Changing the interface of a minibinder against a polymer-forming cytoskeletal protein

The starting design was a 71-residue minibinder modelled against a polymer-forming cytoskeletal protein from Chloroflexota, possibly a single domain of it. All structures and changes in binding described here were predicted by computation, and none was observed experimentally.

Target sequence: MFTRNVRPEPDAIEVVIGPRARFSGQLQCEASIRIDGVVDQGHIETPSNVIITETATVQCDIKARVVSIRGKFKGVIQAERVELLDGSQVAGVLNVNSFYMDETVVMRAAVNIRADASAEIKPPSPPANPNIPVVQEGKSTQTPTEPP

Starting design: GRVRLLSIDERRPASLWLELIRRDGRAYLIIRHGNRRFEIPLDDAEADEVQVTVERDVEPGERYQTFRINN

The predicted pose of the binder on its target:
Amino acid sequence: MFTRNVRPEPDAIEVVIGPRARFSGQLQCEASIRIDGVVDQGHIETPSNVIITETATVQCDIKARVVSIRGKFKGVIQAERVELLDGSQVAGVLNVNSFYMDETVVMRAAVNIRADASAEIKPPSPPANPNIPVVQEGKSTQTPTEPP
Amino acid sequence: GRVRLLSIDERRPASLWLELIRRDGRAYLIIRHGNRRFEIPLDDAEADEVQVTVERDVEPGERYQTFRINN
């Protein structure tokens, strides 16, 4: 009888690493993952979202659709979008189609930005708005890759 | 690939959005910094990817944000 009950929430959370937990290793699931605690090495993979909250300290590789980060992260991310939110500290390599960070974020990362799968015809849909460029040129190659 | 630097005055920090789009057979790096927007055509019109080095670790009011664009 409830037809409104069928609107899916594709980011339902299946795994939580709590604020007093420490994880190391390989984690894969089909739904979203929330991390409030410590991940000190490994690989985390989901076709859904990874949410790294303010209390988390994470060092690992991540493959996901969207990774949102309020805590501390170091490592390599493969995702469609990475969102660095207020208070986060991030280092490493981010391989994404789009990237966002709030004004208080501290980071040092290489951001590899890929065109969308349909990039030749339809650009990706950003969460907010539009554009005009300014360009200056130089030569530099600095990559922070060494974790603790 | 060619390295470009884009310097943005961050005396007042702002949010940052990066994406790569294709339009009329050409690739553009879109940078949104607060309410300012930059649309940077890439030298390689066939580019599917661009690397941008982002570093923000200095106090507000005394810094510039430098983007190193490799393509």

The binder paired two of its strands with the target through backbone hydrogen bonds. Its second strand, around Leu16 and Leu18, bonded to target Met101 and Phe99. Its fifth strand and the preceding loop, from Asp48 to Arg56, ran along the target from Ala115 back to Met107. Each step below altered the working design, meaning the best one up to that point.

1. Serine in place of Glu46 and glutamine in place of Arg56 ranked far better, and both were kept. Binder position 46 had no lasting contact either way. Gln56 gave up arginine's packing against target Glu103, preserved its hydrogen bonds and added one to the backbone of target Val105. The binder shifted, and its Arg63 reached the backbone of target Glu103. A shorter, neutral amide may suit this loop's exposed backbone, though neither change was tested alone.

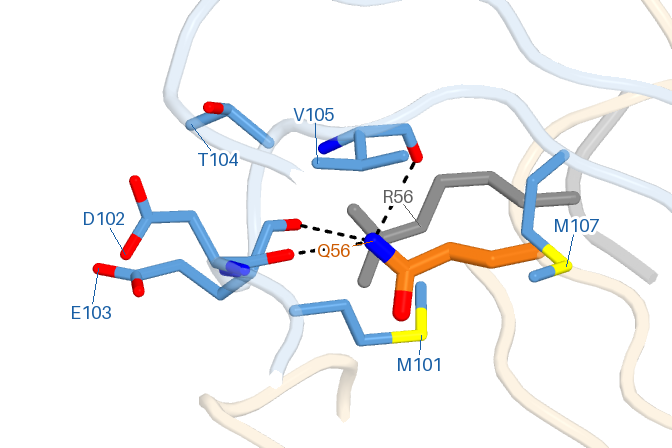
Glutamine (orange) in place of binder Arg56 (gray), with target Met101 through Val105 and Met107 (blue). The close-ups each come from a single predicted structure, whose polar contacts are dashed; the text follows the consensus of the predictions, so the two can differ.

2. With arginine in place of Leu20, glutamine in place of Glu49 and phenylalanine in place of Gln51, the design ranked far worse. Binder Arg20 bonded to target Asn97 but lost leucine's hydrophobic contact with Ile113. Binder Phe51 could not make glutamine's hydrogen bond to target Asn112, while Gln49 stayed against target Arg114. Either loss could have mattered.

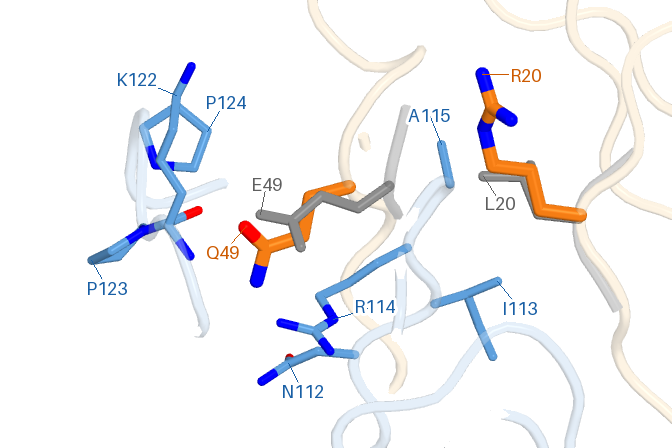
Arginine and glutamine in place of binder Leu20 and Glu49, with target Asn112 through Ala115.

3. Glutamate in place of Leu20, isoleucine in place of Val52 and methionine in place of Gln56 also ranked far worse. Binder Glu20 formed a salt bridge with target Arg114 but left Ile113 and Ala115. Binder Ile52 kept its backbone bond, whereas Met56 only grazed the loop that glutamine had held. The new charge pair apparently could not repay the lost packing and hydrogen bonds.

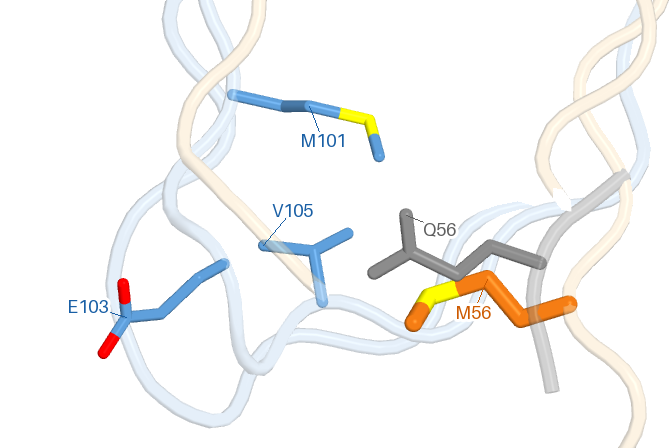
Methionine in place of binder Gln56, with target Met101, Glu103 and Val105.

4. This step put histidine in place of Ser15, tryptophan in place of Leu20 and valine in place of Gln56, and it ranked far worse. Binder His15 added contact with target Asp102, and Trp20 kept leucine's partners. Val56, with no polar side chain, lost the loop bonds and paired with target Ala109 instead of Met107. The fifth strand had slipped by two residues, suggesting that glutamine helped set its alignment.

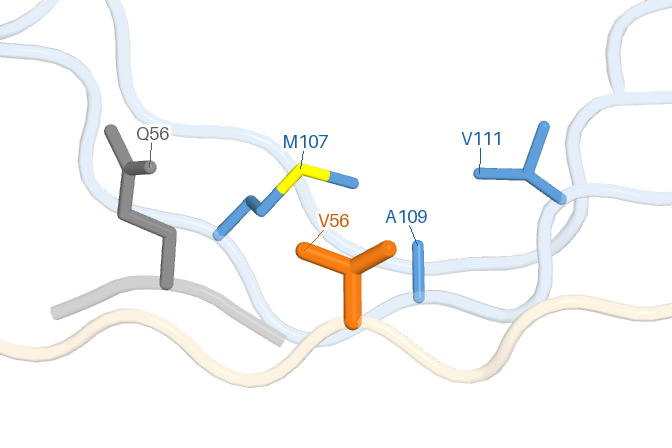
Valine in place of binder Gln56, with target Met107, Ala109 and Val111.

5. Valine in place of Ala14, together with tyrosine in place of Gln51, ranked far worse. Binder position 14 remained at the fringe of the interface. Tyr51 abandoned target Ala110 and Asn112, hydrogen bond included, and lay against target Ser125 through Pro127 instead. The bulky ring probably fitted the paired strands less well than the amide.

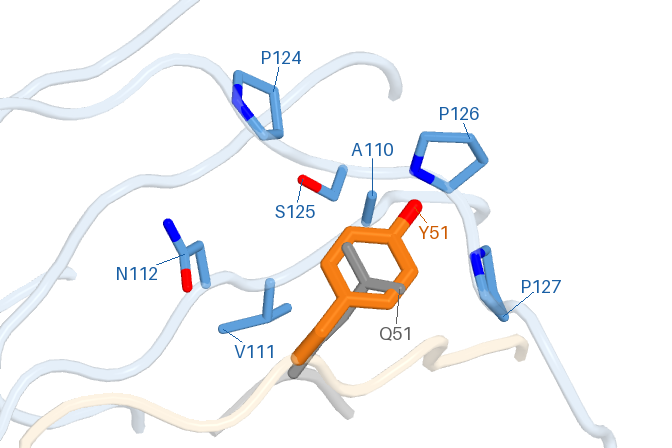
Tyrosine in place of binder Gln51, with target Ala110 through Asn112 and Pro124 through Pro127.

6. With glycine in place of Arg11 and arginine in place of Glu19, the binder ranked better and became the working design. Loop position 11 made no stable contact before or after. On the second strand, Arg19 traded contact with target Ser98 for a salt bridge to Asp116, and in the shifted complex binder Glu59 paired with target Arg108. Better charge matching was a plausible cause, although the glycine may have contributed.

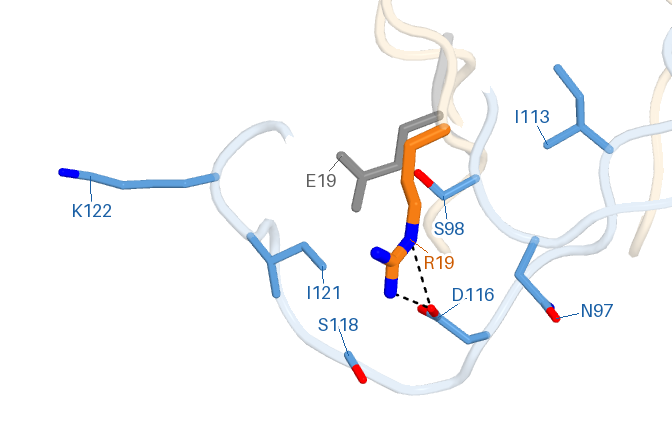
Arginine in place of binder Glu19, with target Asn97, Ser98, Ile113 and Asp116.

7. Glutamate in place of Arg19 and arginine in place of Gln56, both returns to the starting residue, ranked far worse. The salt bridge to target Asp116 disappeared, as did one between binder Glu55 and target Arg108. Binder Arg56 still bonded to the target loop, including Val105, so that bond alone could not explain a preference for glutamine. The result suggested that at least one of these two positions mattered.

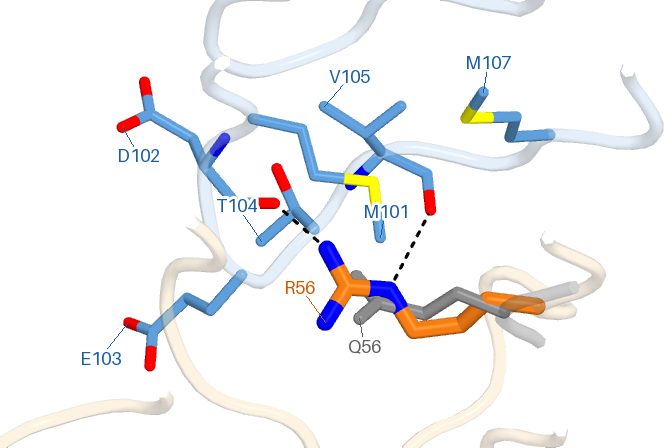
Arginine in place of binder Gln56, with target Met101 through Val105 and Met107.

8. Glutamine in place of Arg19, isoleucine in place of Glu39 and proline in place of Arg63 ranked worse. Binder Gln19 still reached target Asp116, but through a hydrogen bond without the charge pairing. Pro63 lost the bond to target Glu103, and Ile39 merely brushed target Pro124. Removing either arginine could have accounted for the decline.

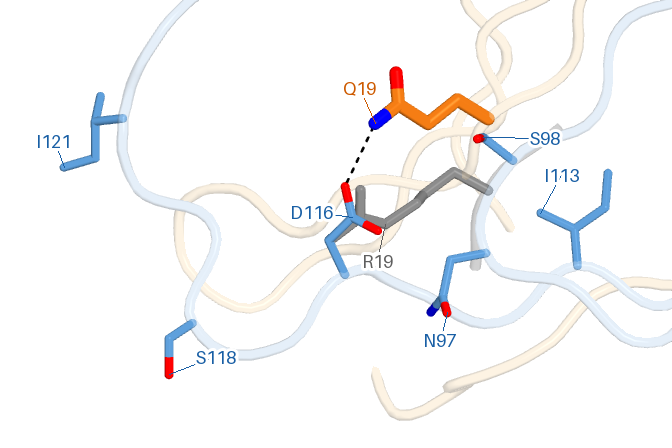
Glutamine in place of binder Arg19, with target Asn97, Ser98, Ile113 and Asp116.

9. A variant carrying alanine in place of Gln51 and lysine in place of Arg63 ranked worse. Alanine lacked the reach and polarity to touch target Ala110 and bond to Asn112. Lysine kept the positive charge yet lost the bond to the backbone of target Glu103, hinting that this contact depended on arginine's longer, forked side chain.

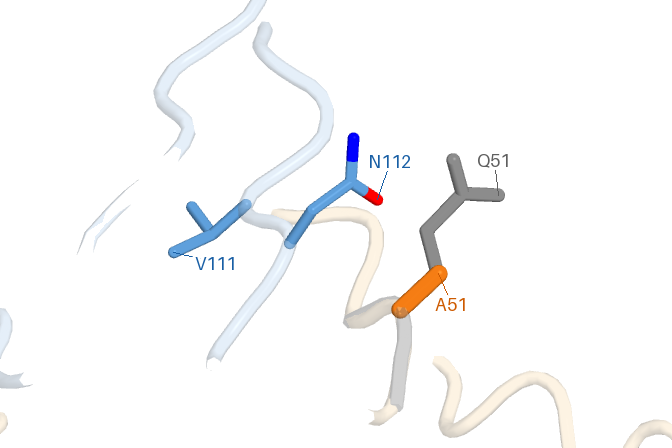
Alanine in place of binder Gln51, with target Val111 and Asn112.

10. Valine in place of Trp17 and isoleucine in place of Gln56 ranked far worse. Binder Val17 still met target Tyr100 but no longer Pro124. Ile56 lost the loop hydrogen bonds and paired with target Ala109, repeating the slip of step 4. Both branched, nonpolar residues tried at this position thus came with a displaced strand.

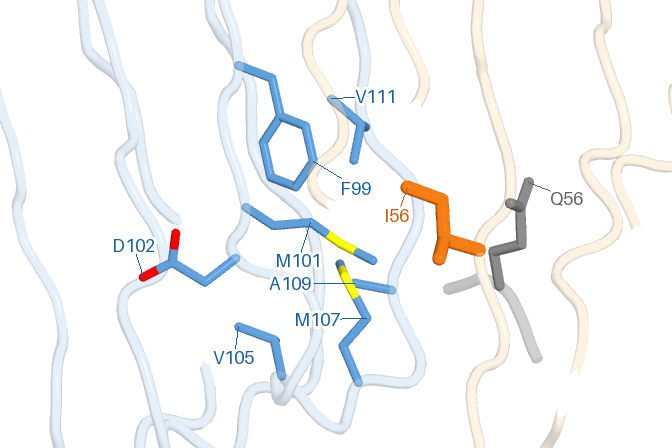
Isoleucine in place of binder Gln56, with target Phe99, Met101, Met107 and Ala109.

11. Phenylalanine in place of Asp57 and glutamine in place of Val58, in the loop after the fifth strand, ranked worse. Phe57 found no lasting partner. Gln58 bonded to the backbone of target Glu103 but left Met107 and Arg108, while binder Glu59 and Arg63 lost their polar contacts. The loop seemed to surrender more than it gained.

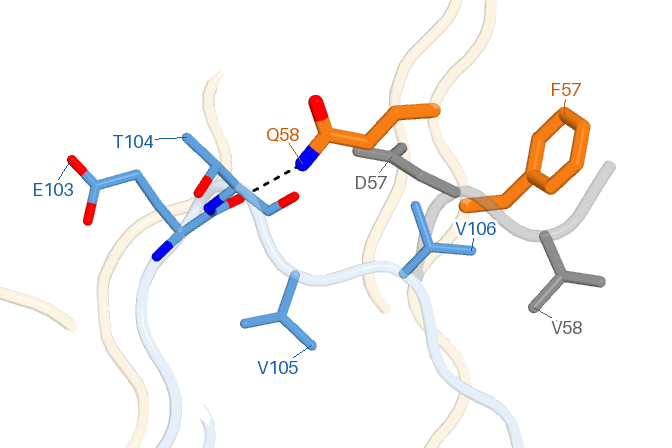
Phenylalanine and glutamine in place of binder Asp57 and Val58, with target Glu103 through Val106.

12. With arginine in place of Ser15 and phenylalanine in place of Arg63, the design ranked far worse. Binder Arg15 stayed against target Tyr100 and gained a salt bridge to Glu103. However, Phe63 lost its hold on the target, and binder Val58 came away from target Met107 and Arg108. As in step 3, losses elsewhere may have outweighed a new salt bridge.

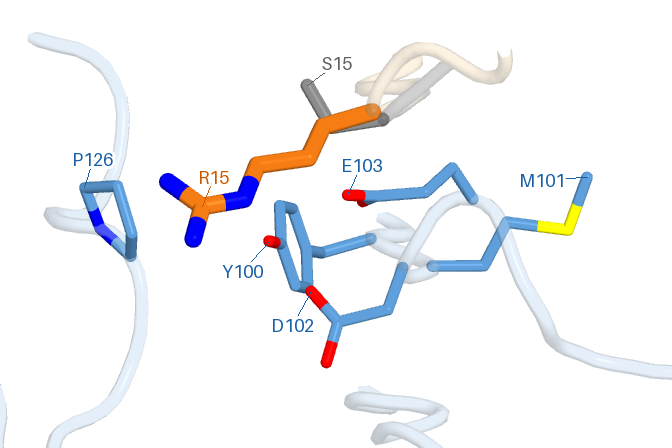
Arginine in place of binder Ser15, with target Tyr100 through Glu103.

13. Glutamine in place of Arg37, proline in place of Glu55 and glutamate in place of Arg63 ranked far worse. Binder position 37 had no stable contact either way. Pro55 lost the salt bridge to target Arg108, and Glu63 the bond to target Glu103. Proline tends to disrupt strands, which may explain why neighbouring Val54 lost its backbone bond to target Ala109.

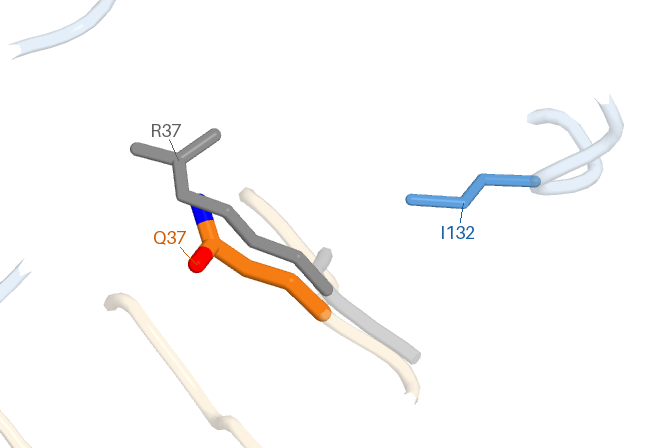
Glutamine in place of binder Arg37, with target Ile132.

14. Putting tryptophan in place of Arg23 and proline in place of Asp57 gave a design that ranked worse. Trp23 did not engage the target. Pro57 rested on target Val106, but binder Val58 and Glu59 both let go of target Arg108, perhaps because the rigid proline redirected their loop.

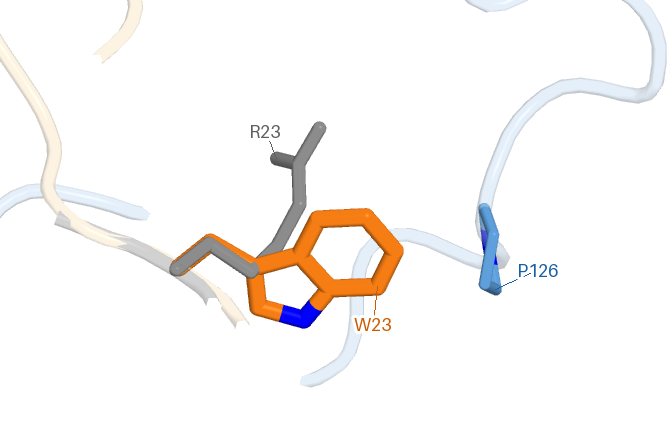
Tryptophan in place of binder Arg23, with target Pro126.

15. Methionine in place of Leu18, glutamate in place of Thr53 and leucine in place of Phe67 ranked better, and all were carried forward. Binder Met18 kept its backbone bond and its contacts with target Phe99 and Ile113, and also reached Val111. Glu53 loosened contact with target Ala110, and position 67 remained outside the interface. Flexible methionine may have filled the hydrophobic patch more fully, but its effect was not isolated.

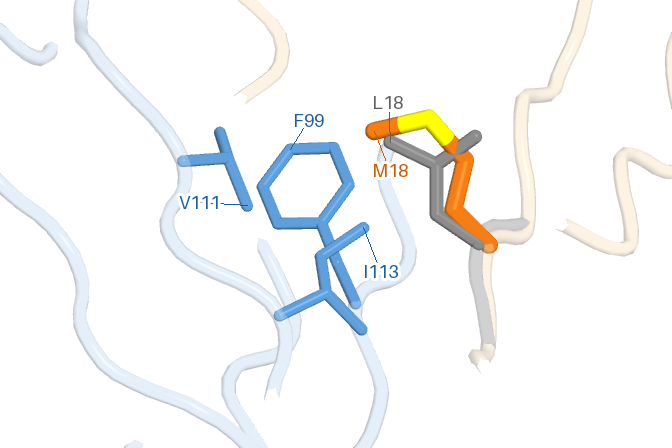
Methionine in place of binder Leu18, with target Phe99, Val111 and Ile113.

16. Serine in place of Glu49, asparagine in place of Val58 and phenylalanine in place of Asn70 ranked about the same, so the working design stood. Ser49 largely released target Arg114, and position 70 had no lasting contact. Asn58 left target Met107 and Arg108 to bond to the Glu103 backbone, which binder Arg63 released. Gains and losses may have cancelled.

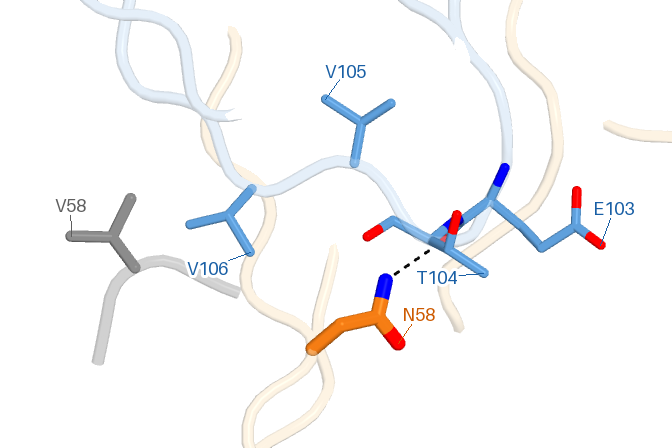
Asparagine in place of binder Val58, with target Glu103 through Val106.

The best design overall came from step 15 and ranked far better than the start, with a confidently predicted interface. It carried Gly11, Met18, Arg19, Ser46, Glu53, Gln56 and Leu67.

Final design: GRVRLLSIDEGRPASLWMRLIRRDGRAYLIIRHGNRRFEIPLDDASADEVQVEVEQDVEPGERYQTLRINN

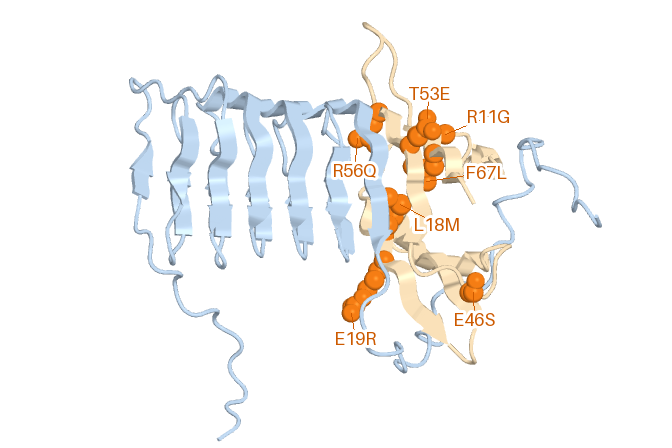
The whole final complex, with the target pale blue, the binder pale orange and side chains that differ from the start as orange spheres.

For this target, the predictions favored a binder that kept both strand pairings aligned, one along target Phe99 to Met101 and the other along Met107 to Ala115. On the binder's second strand, they favored hydrophobic Met18 and Leu20 around target Ile113, with positive Arg19 facing target Asp116. On the fifth, they favored glutamines at 51 and 56, whose amides could bond to target Asn112 and the backbone of the Asp102 to Val105 loop. Acidic binder residues at 55 and 59 complemented target Arg108, and binder Arg63 supported the loop contact.

Designs ranked lower with a nonpolar residue at binder position 56, an aromatic residue or alanine at 51, a charged residue or tryptophan at 20, proline at 55 or 57, or any tested replacement of Arg63. Because every step combined changes, these predicted preferences were best supported where different substitutions at one position pointed the same way.